# Shaping an antibody interface against a metallophosphoesterase

The target is a metallophosphoesterase from *Mangrovimonas futianensis*, possibly a single domain of it. Its site spans strands, helices and loops, mixing hydrophobic side chains with charged ones.

Target sequence: MIEVWFTSDLHLGHKNILVYEKEARPFETVEEMNETLISNWNNTVRTSDIVFCLGDFAFGRSNVDLAARLNGRKRLVMGNHDVYNNNVYLQYFEKLFGAHFWKRCILT

Starting antibody Fv: VH: QVQLVESGGGVVQPGRSLRLSCAASGFTFSDHQMHWVRQTTGKGLEWVAIILYGRGNKYYADSVKGRLTISRDNSKNTLYLQMNSLRVEDTALYYCARELETSDGMLIAFDIWGQGTMVTVSS VL: DIQMTQSPSTLSASVGDRVTITCRASQSVLFLLAWYQQKPGKAPNLLIYKADDLQSGVPSRFSGSGSGTEFTLTISSLQPDDFATYYCQQDFSPYTFGQGTRVEIK

Predicted structure:
Amino acid sequence: MIEVWFTSDLHLGHKNILVYEKEARPFETVEEMNETLISNWNNTVRTSDIVFCLGDFAFGRSNVDLAARLNGRKRLVMGNHDVYNNNVYLQYFEKLFGAHFWKRCILT
Amino acid sequence: QVQLVESGGGVVQPGRSLRLSCAASGFTFSDHQMHWVRQTTGKGLEWVAIILYGRGNKYYADSVKGRLTISRDNSKNTLYLQMNSLRVEDTALYYCARELETSDGMLIAFDIWGQGTMVTVSS
Amino acid sequence: DIQMTQSPSTLSASVGDRVTITCRASQSVLFLLAWYQQKPGKAPNLLIYKADDLQSGVPSRFSGSGSGTEFTLTISSLQPDDFATYYCQQDFSPYTFGQGTRVEIK
Repeated sequence: MIEVWFTSDLHLGHKNILVYEKEARPFETVEEMNETLISNWNNTVRTSDIVFCLGDFAFGRSNVDLAARLNGRKRLVMGNHDVYNNNVYLQYFEKLFGAHFWKRCILT
Repeated sequence: QVQLVESGGGVVQPGRSLRLSCAASGFTFSDHQMHWVRQTTGKGLEWVAIILYGRGNKYYADSVKGRLTISRDNSKNTLYLQMNSLRVEDTALYYCARELETSDGMLIAFDIWGQGTMVTVSS
Repeated sequence: DIQMTQSPSTLSASVGDRVTITCRASQSVLFLLAWYQQKPGKAPNLLIYKADDLQSGVPSRFSGSGSGTEFTLTISSLQPDDFATYYCQQDFSPYTFGQGTRVEIK
């Protein structure tokens, strides 16, 4: 059976989030954070599963490429910090959605 | 102007193979998610496979997994479906379809379809 | 996995009639639903995506509504060109189609 997962605000490669969200992200380095997030994702998500990423996937162009290490059919709901061209994300994401997705989901 | 044209269908016996092609024109083929969808009077429309933009990851319906293989050649603007170990239940009209990209960059639904190519699997 | 059930299976109507077709999902598909029109010997033609967004070039007499598990396609004033079969399709987990609704002339 295909599972559908939702996640948000991964912030892969975001050094400053380790300072701003110290309690939620108790990691010494951004590399430690990235590896833990990837491991947690892959322990949960199978290759046939679908994941909706609800914004702010990664900071820094090279950190978008970490999506290649994540299991599953990935779909991105673009957040404010998902700033690269669509063709960068479409290397790894099956679908992209804009802010309209959030508005529609909140009202239902 | 924007067009998809399937070919390669035919009548074959169970266990045999066919290769379907879908020629694309009028758009930048390499920028699009592409699908195969099949249609019968009994089961109606059934999604078969997707090949993603970019890296070309592939996903299949359970009913065809391990037997059918989607692929693309971006230099020839062509989508393929390699069909192995064909069964009678694979008898259908096979369409290739383009996934819609909205003006704000979303990917949803199928906006362009070919005319279909018929595959009949019978002894 | 997600079953899409349309009703009615066949509908007889006259030009000018208001026509409503329903599509029910076995579980929520959010708003990720499309409607297609298909005429004999032709491929499906996209009418509506995201439940209620009208595809470019589709007449404004077509409209969609609904979310979750229940969706409708409405043709406000049926025209001769609208006699066809209509399909819904969910895009939430992967892709499944309804069995179709044939709209025929009364």

Every structure here is modelled, and every verdict on binding is a prediction drawn from that model rather than a measurement. Numbering runs sequentially along each chain. Each step alters the template, meaning the best design so far.

## The charged residues and the hydrophobic strands

With heavy-chain I50V + light-chain D52I, the predicted interaction is essentially unaffected. Heavy-chain Ile50, in CDR-H2, rests against target Glu94, whereas the shorter valine only grazes target Arg73. In CDR-L2, isoleucine replaces a salt bridge to target Arg104 with packing. Light-chain Asp53 takes up a bridge to that arginine, which may compensate. The template stays.

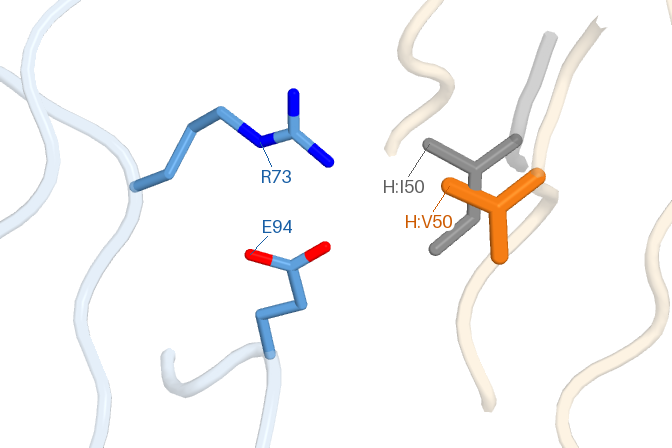
Heavy-chain I50V beside target Arg73 and Glu94, with the old side chain gray, the new one orange and target residues blue. Here and below, any dashes link polar atoms that lie close in one sampled model; only those that persist from model to model count as bonds in the text.

Given heavy-chain L107E + light-chain S93F, predicted binding drops sharply. Heavy-chain Leu107, in CDR-H3, packs against target Leu90 and Lys95 and hydrogen-bonds backbone to backbone with target Leu96. Light-chain Ser93 skims target Ile2, Val4 and Ile50. The variant cannot be placed reliably, so we can only infer that charge at a greasy contact, or bulk in a tight space, is responsible.

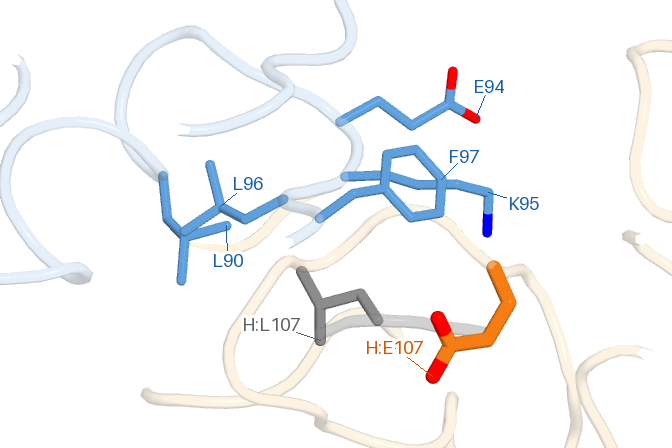
Heavy-chain L107E, overlaid on the template's pose, with target Leu90, Lys95 and Leu96.

When you put heavy-chain E99N + G105I into CDR-H3, expected affinity falls. Asparagine cannot keep the salt bridge from heavy-chain Glu99 to target Lys95, and isoleucine adds a branched side chain where glycine brushes target Asn86 and Leu96. Without a dependable model of the complex, the cause remains open.

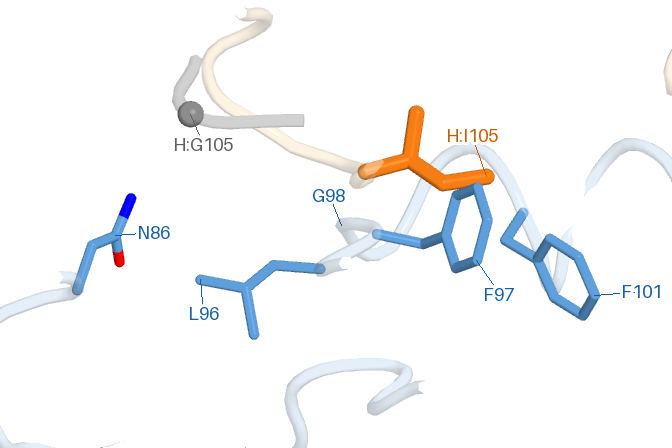
Heavy-chain G105I, overlaid on the template's pose, near target Asn86, Leu96 and Phe97.

Relative to the template, heavy-chain G54S + light-chain Y95K seems to leave modelled complex formation unaffected, and is not kept. The serine loses glycine's faint contact with target Leu90 and Gln91. The lysine gives up tyrosine's hydrogen bond to target Glu94 and approaches the like-charged target Lys95. A new salt bridge from light-chain Asp91 to target Arg75 may offset this.

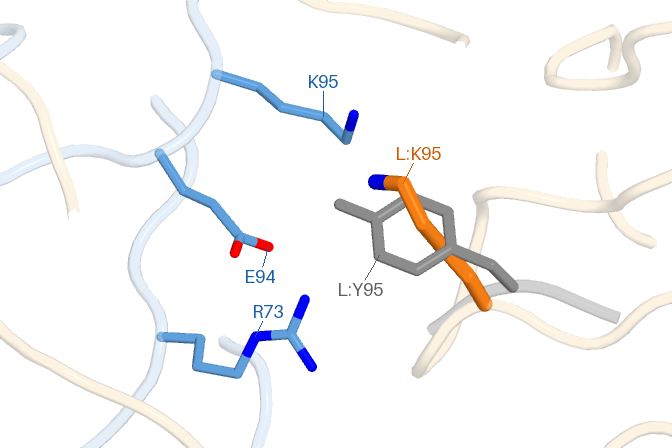
Light-chain Y95K with target Arg73, Glu94 and Lys95.

The heavy-chain E99V + light-chain K50H variant looks like a better binder in the prediction, and becomes the template. Valine abandons the bridge to target Lys95, histidine preserves a backbone hydrogen bond with target Arg104, and heavy-chain Leu52 gains packing against target Tyr92. Mostly neutral histidine may suit the arginine's neighbourhood better than lysine does, though neither substitution is isolated here. Losing the Glu99 bridge is evidently tolerable, so that alone is unlikely to explain the earlier decline.

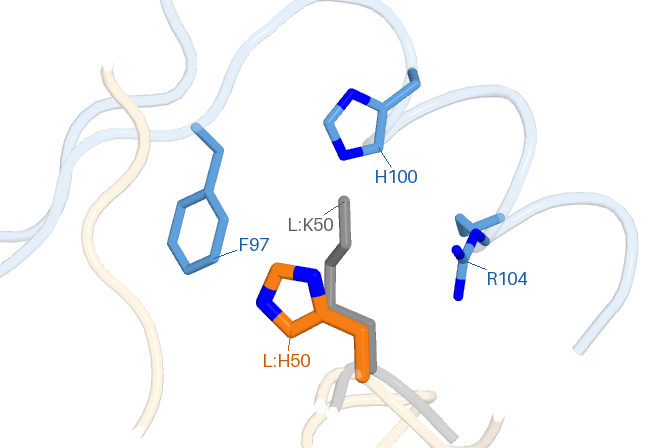
Light-chain K50H with target Phe97, His100 and Arg104.

## Target Lys95 and the neighbouring helix

With heavy-chain I108D + light-chain D91Y, the predicted interaction suffers greatly. Light-chain Asp91, in CDR-L3, forms a salt bridge with target Lys95 and a backbone hydrogen bond with target Arg75, while heavy-chain Ile108 only just reaches that lysine. No trustworthy arrangement emerges for the variant. Perhaps an acid on another loop cannot stand in for the original.

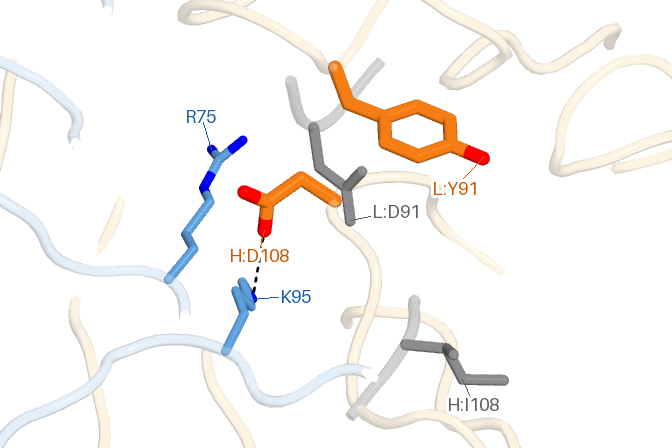
Light-chain D91Y + heavy-chain I108D with target Arg75 and Lys95.

Given heavy-chain I50L + Y53D, computed binding drops. Leucine maintains the packing against target Glu94. Heavy-chain Tyr53, however, lies across target Asn87, Leu90 and Gln91 on a helix, and aspartate retains only Leu90. Less coverage and a charge beside a hydrophobic residue plausibly contribute.

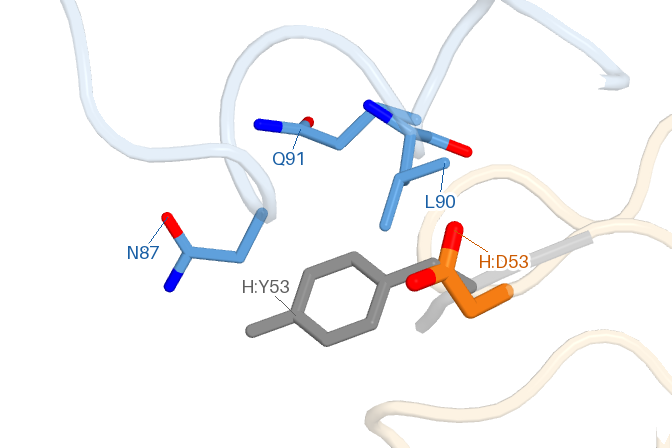
Heavy-chain Y53D against target Asn87, Leu90 and Gln91.

When you introduce heavy-chain G105M + light-chain S93E, predicted affinity holds, and the template is unchanged. Methionine trades glycine's backbone hydrogen bond with target Asn86 for packing against target His100, and neighbouring heavy-chain Met106 shifts from target Phe97 to Leu96. The glutamate settles against target Ile2. These exchanges appear to balance.

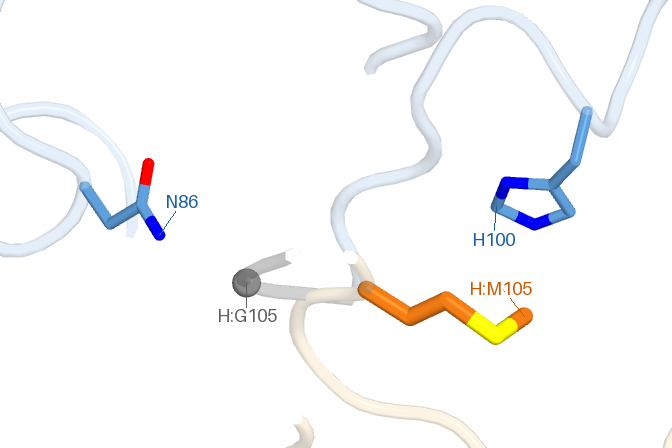
Heavy-chain G105M with target Asn86 and His100.

## The aromatic surface

Relative to the template, light-chain L32F + D91Q seems to strongly disfavor modelled complex formation. Light-chain Leu32, in CDR-L1, fits against target Phe52 and Phe97, where a ring may be too large. Glutamine can form hydrogen bonds but lacks the charge to pair with target Lys95. Both explanations are tentative, since the variant's placement is uncertain.

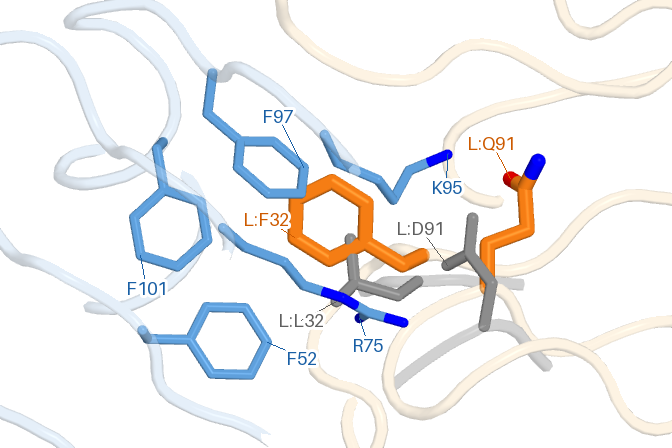
Light-chain L32F + D91Q, overlaid on the template's pose, with target Phe52, Arg75, Lys95 and Phe97.

The heavy-chain G56I + M106F variant is predicted to bind neither better nor worse, and is set aside. Heavy-chain position 56 makes no lasting target contact with either residue. At 106, methionine meets target Phe97 and His100, while phenylalanine covers target Leu96, Phe97 and Gly98. Broader coverage here brings no evident advantage.

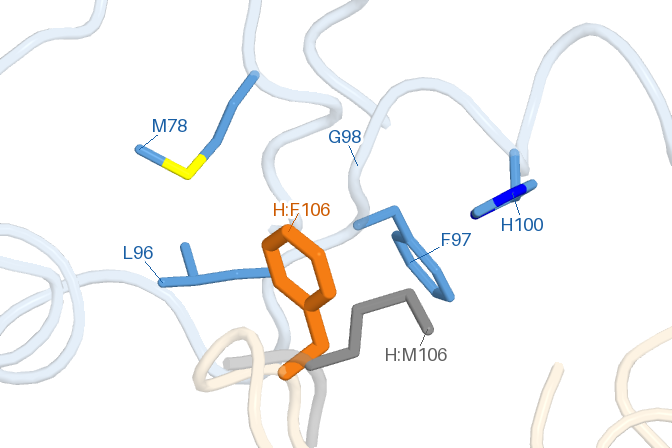
Heavy-chain M106F with target Leu96, Phe97, Gly98 and His100.

With light-chain L30Y + F92E, the computed interaction suffers. Light-chain Phe92 nestles among target Val4, Phe6 and Phe52. Glutamate keeps its backbone hydrogen bond with target Arg75 but loses this packing, and light-chain Leu32 also leaves target Phe52. The new tyrosine's contact with target Cys105 apparently cannot make up for uncovering a hydrophobic patch.

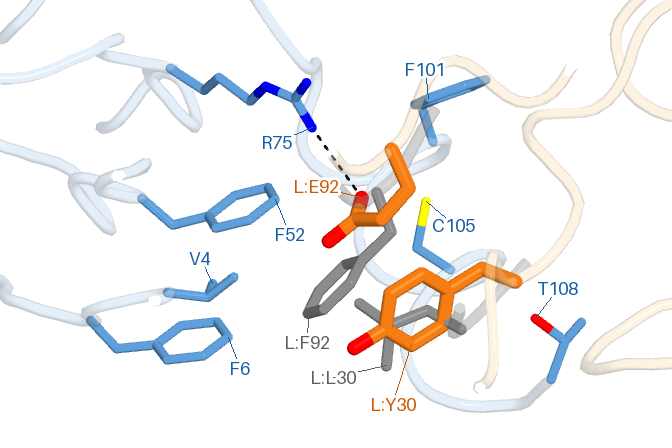
Light-chain F92E + L30Y with target Val4, Phe6, Phe52 and Cys105.

## The helices and the loops that face them

Given heavy-chain Y53L + G105M, predicted binding rises, and both substitutions enter the template. Leucine lets go of target Gln91 but keeps Asn87 and Leu90, offering the nonpolar surface that aspartate lacks. Methionine loses the backbone bond with target Asn86 and only skims target Leu96 through Gly98. Elsewhere, heavy-chain Asp31 gains a hydrogen bond to target Asn87, and heavy-chain Leu107 regains packing against target Lys95, so the benefit may be partly indirect.

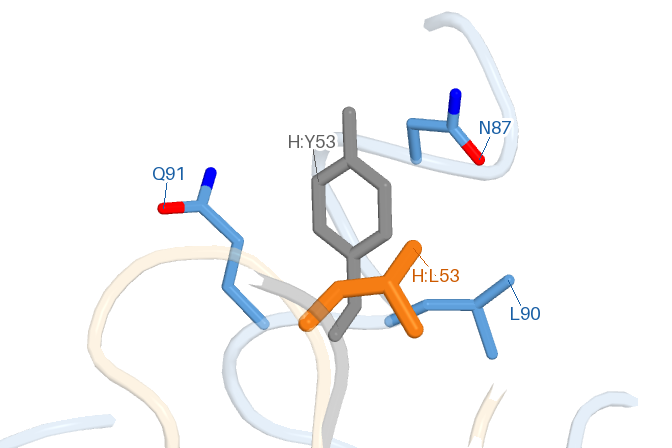
Heavy-chain Y53L against target Asn87, Leu90 and Gln91.

When you make heavy-chain N57S + light-chain D91S, expected affinity falls steeply, and the model finds no convincing fit. Heavy-chain Asn57 merely brushes target Gln91, so suspicion rests on light-chain Asp91 and its bridge to target Lys95. Serine is small, which suggests that lost charge matters more than crowding.

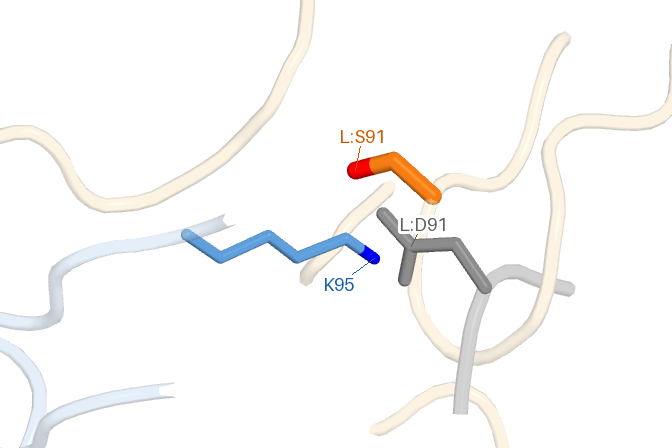
Light-chain D91S beside target Lys95.

Relative to the template, heavy-chain M106F + light-chain H50K seems to leave predicted complex formation level, so neither is adopted. Phenylalanine again covers target Leu96 through Gly98, where methionine now has only a glancing contact. Lysine retains the backbone hydrogen bond with target Arg104. That lysine can return without a net penalty cautions against crediting histidine alone for the earlier gain.

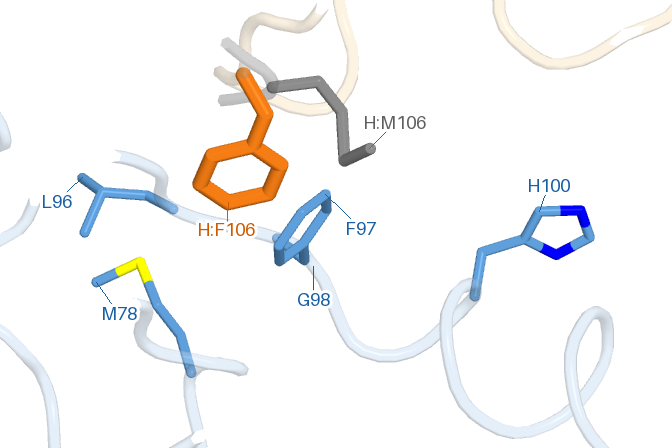
Heavy-chain M106F with target Met78, Leu96, Phe97 and Gly98.

## The light-chain side of the site

The light-chain F31Y + P94S variant looks like a better binder in the model, and is carried forward. Tyrosine preserves the ring's packing against target Phe101, Arg104 and Cys105. Serine exchanges proline's contact with target Ile2 for a hydrogen bond to target Arg73. That polar partnership may help, even as some packing against target Lys95 disappears, but the two substitutions cannot be judged separately.

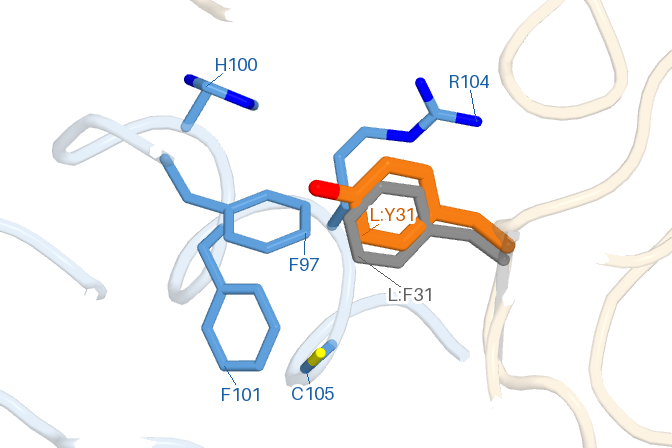
Light-chain F31Y against target Phe101, Arg104 and Cys105.

With light-chain L32Y + D91H, the predicted interaction suffers severely, and the template stands. A ring again replaces the leucine beside target Phe52 and Phe97, while target Lys95 loses its acidic partner. Crowding and lost charge pairing are both plausible, but the variant's geometry is too uncertain to confirm either.

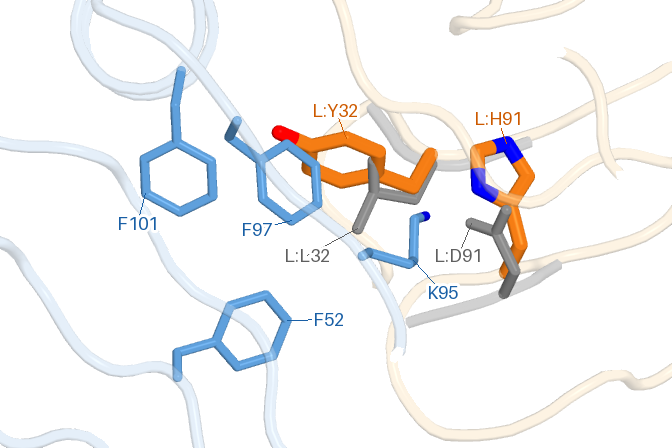
Light-chain L32Y + D91H, overlaid on the template's pose, with target Phe52, Lys95 and Phe97.

## The whole interface

The best design carries heavy-chain Y53L + E99V + G105M and light-chain F31Y + K50H + P94S. It is predicted to bind far better than the start, with a confidently modelled interface.

Final sequence: VH: QVQLVESGGGVVQPGRSLRLSCAASGFTFSDHQMHWVRQTTGKGLEWVAIILLGRGNKYYADSVKGRLTISRDNSKNTLYLQMNSLRVEDTALYYCARVLETSDMMLIAFDIWGQGTMVTVSS VL: DIQMTQSPSTLSASVGDRVTITCRASQSVLYLLAWYQQKPGKAPNLLIYHADDLQSGVPSRFSGSGSGTEFTLTISSLQPDDFATYYCQQDFSSYTFGQGTRVEIK

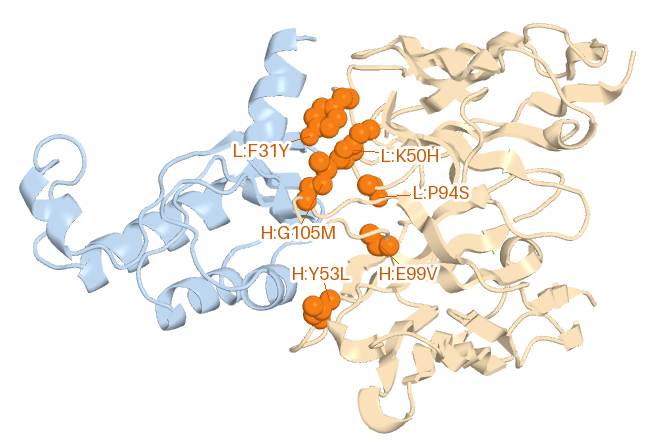
The final complex, with the target pale blue, the binder pale orange and side chains that differ from the start as orange spheres.

The predictions favor aspartate at light-chain 91, facing target Lys95: every variant replacing it fares far worse, although each carries a second substitution. They also favor hydrophobic cover for the target's strands from light-chain Phe92 and Leu32, and an aromatic ring at light-chain 31. Leucine suits heavy-chain 53 against the helix, and seems safer than glutamate at heavy-chain 107, although its early contacts do not persist in the final model.

Around this packing, the favored design offers polar partners: light-chain Asp52 and Asp53 for target Arg104, light-chain Ser94 for target Arg73, and heavy-chain Asp31 for target Asn87. Heavy-chain 99 need not be acidic, and heavy-chain 106 accepts methionine or phenylalanine. The paired substitutions argue against acids at heavy-chain 53 or 107 or light-chain 92 and, less certainly, against large rings at light-chain 32.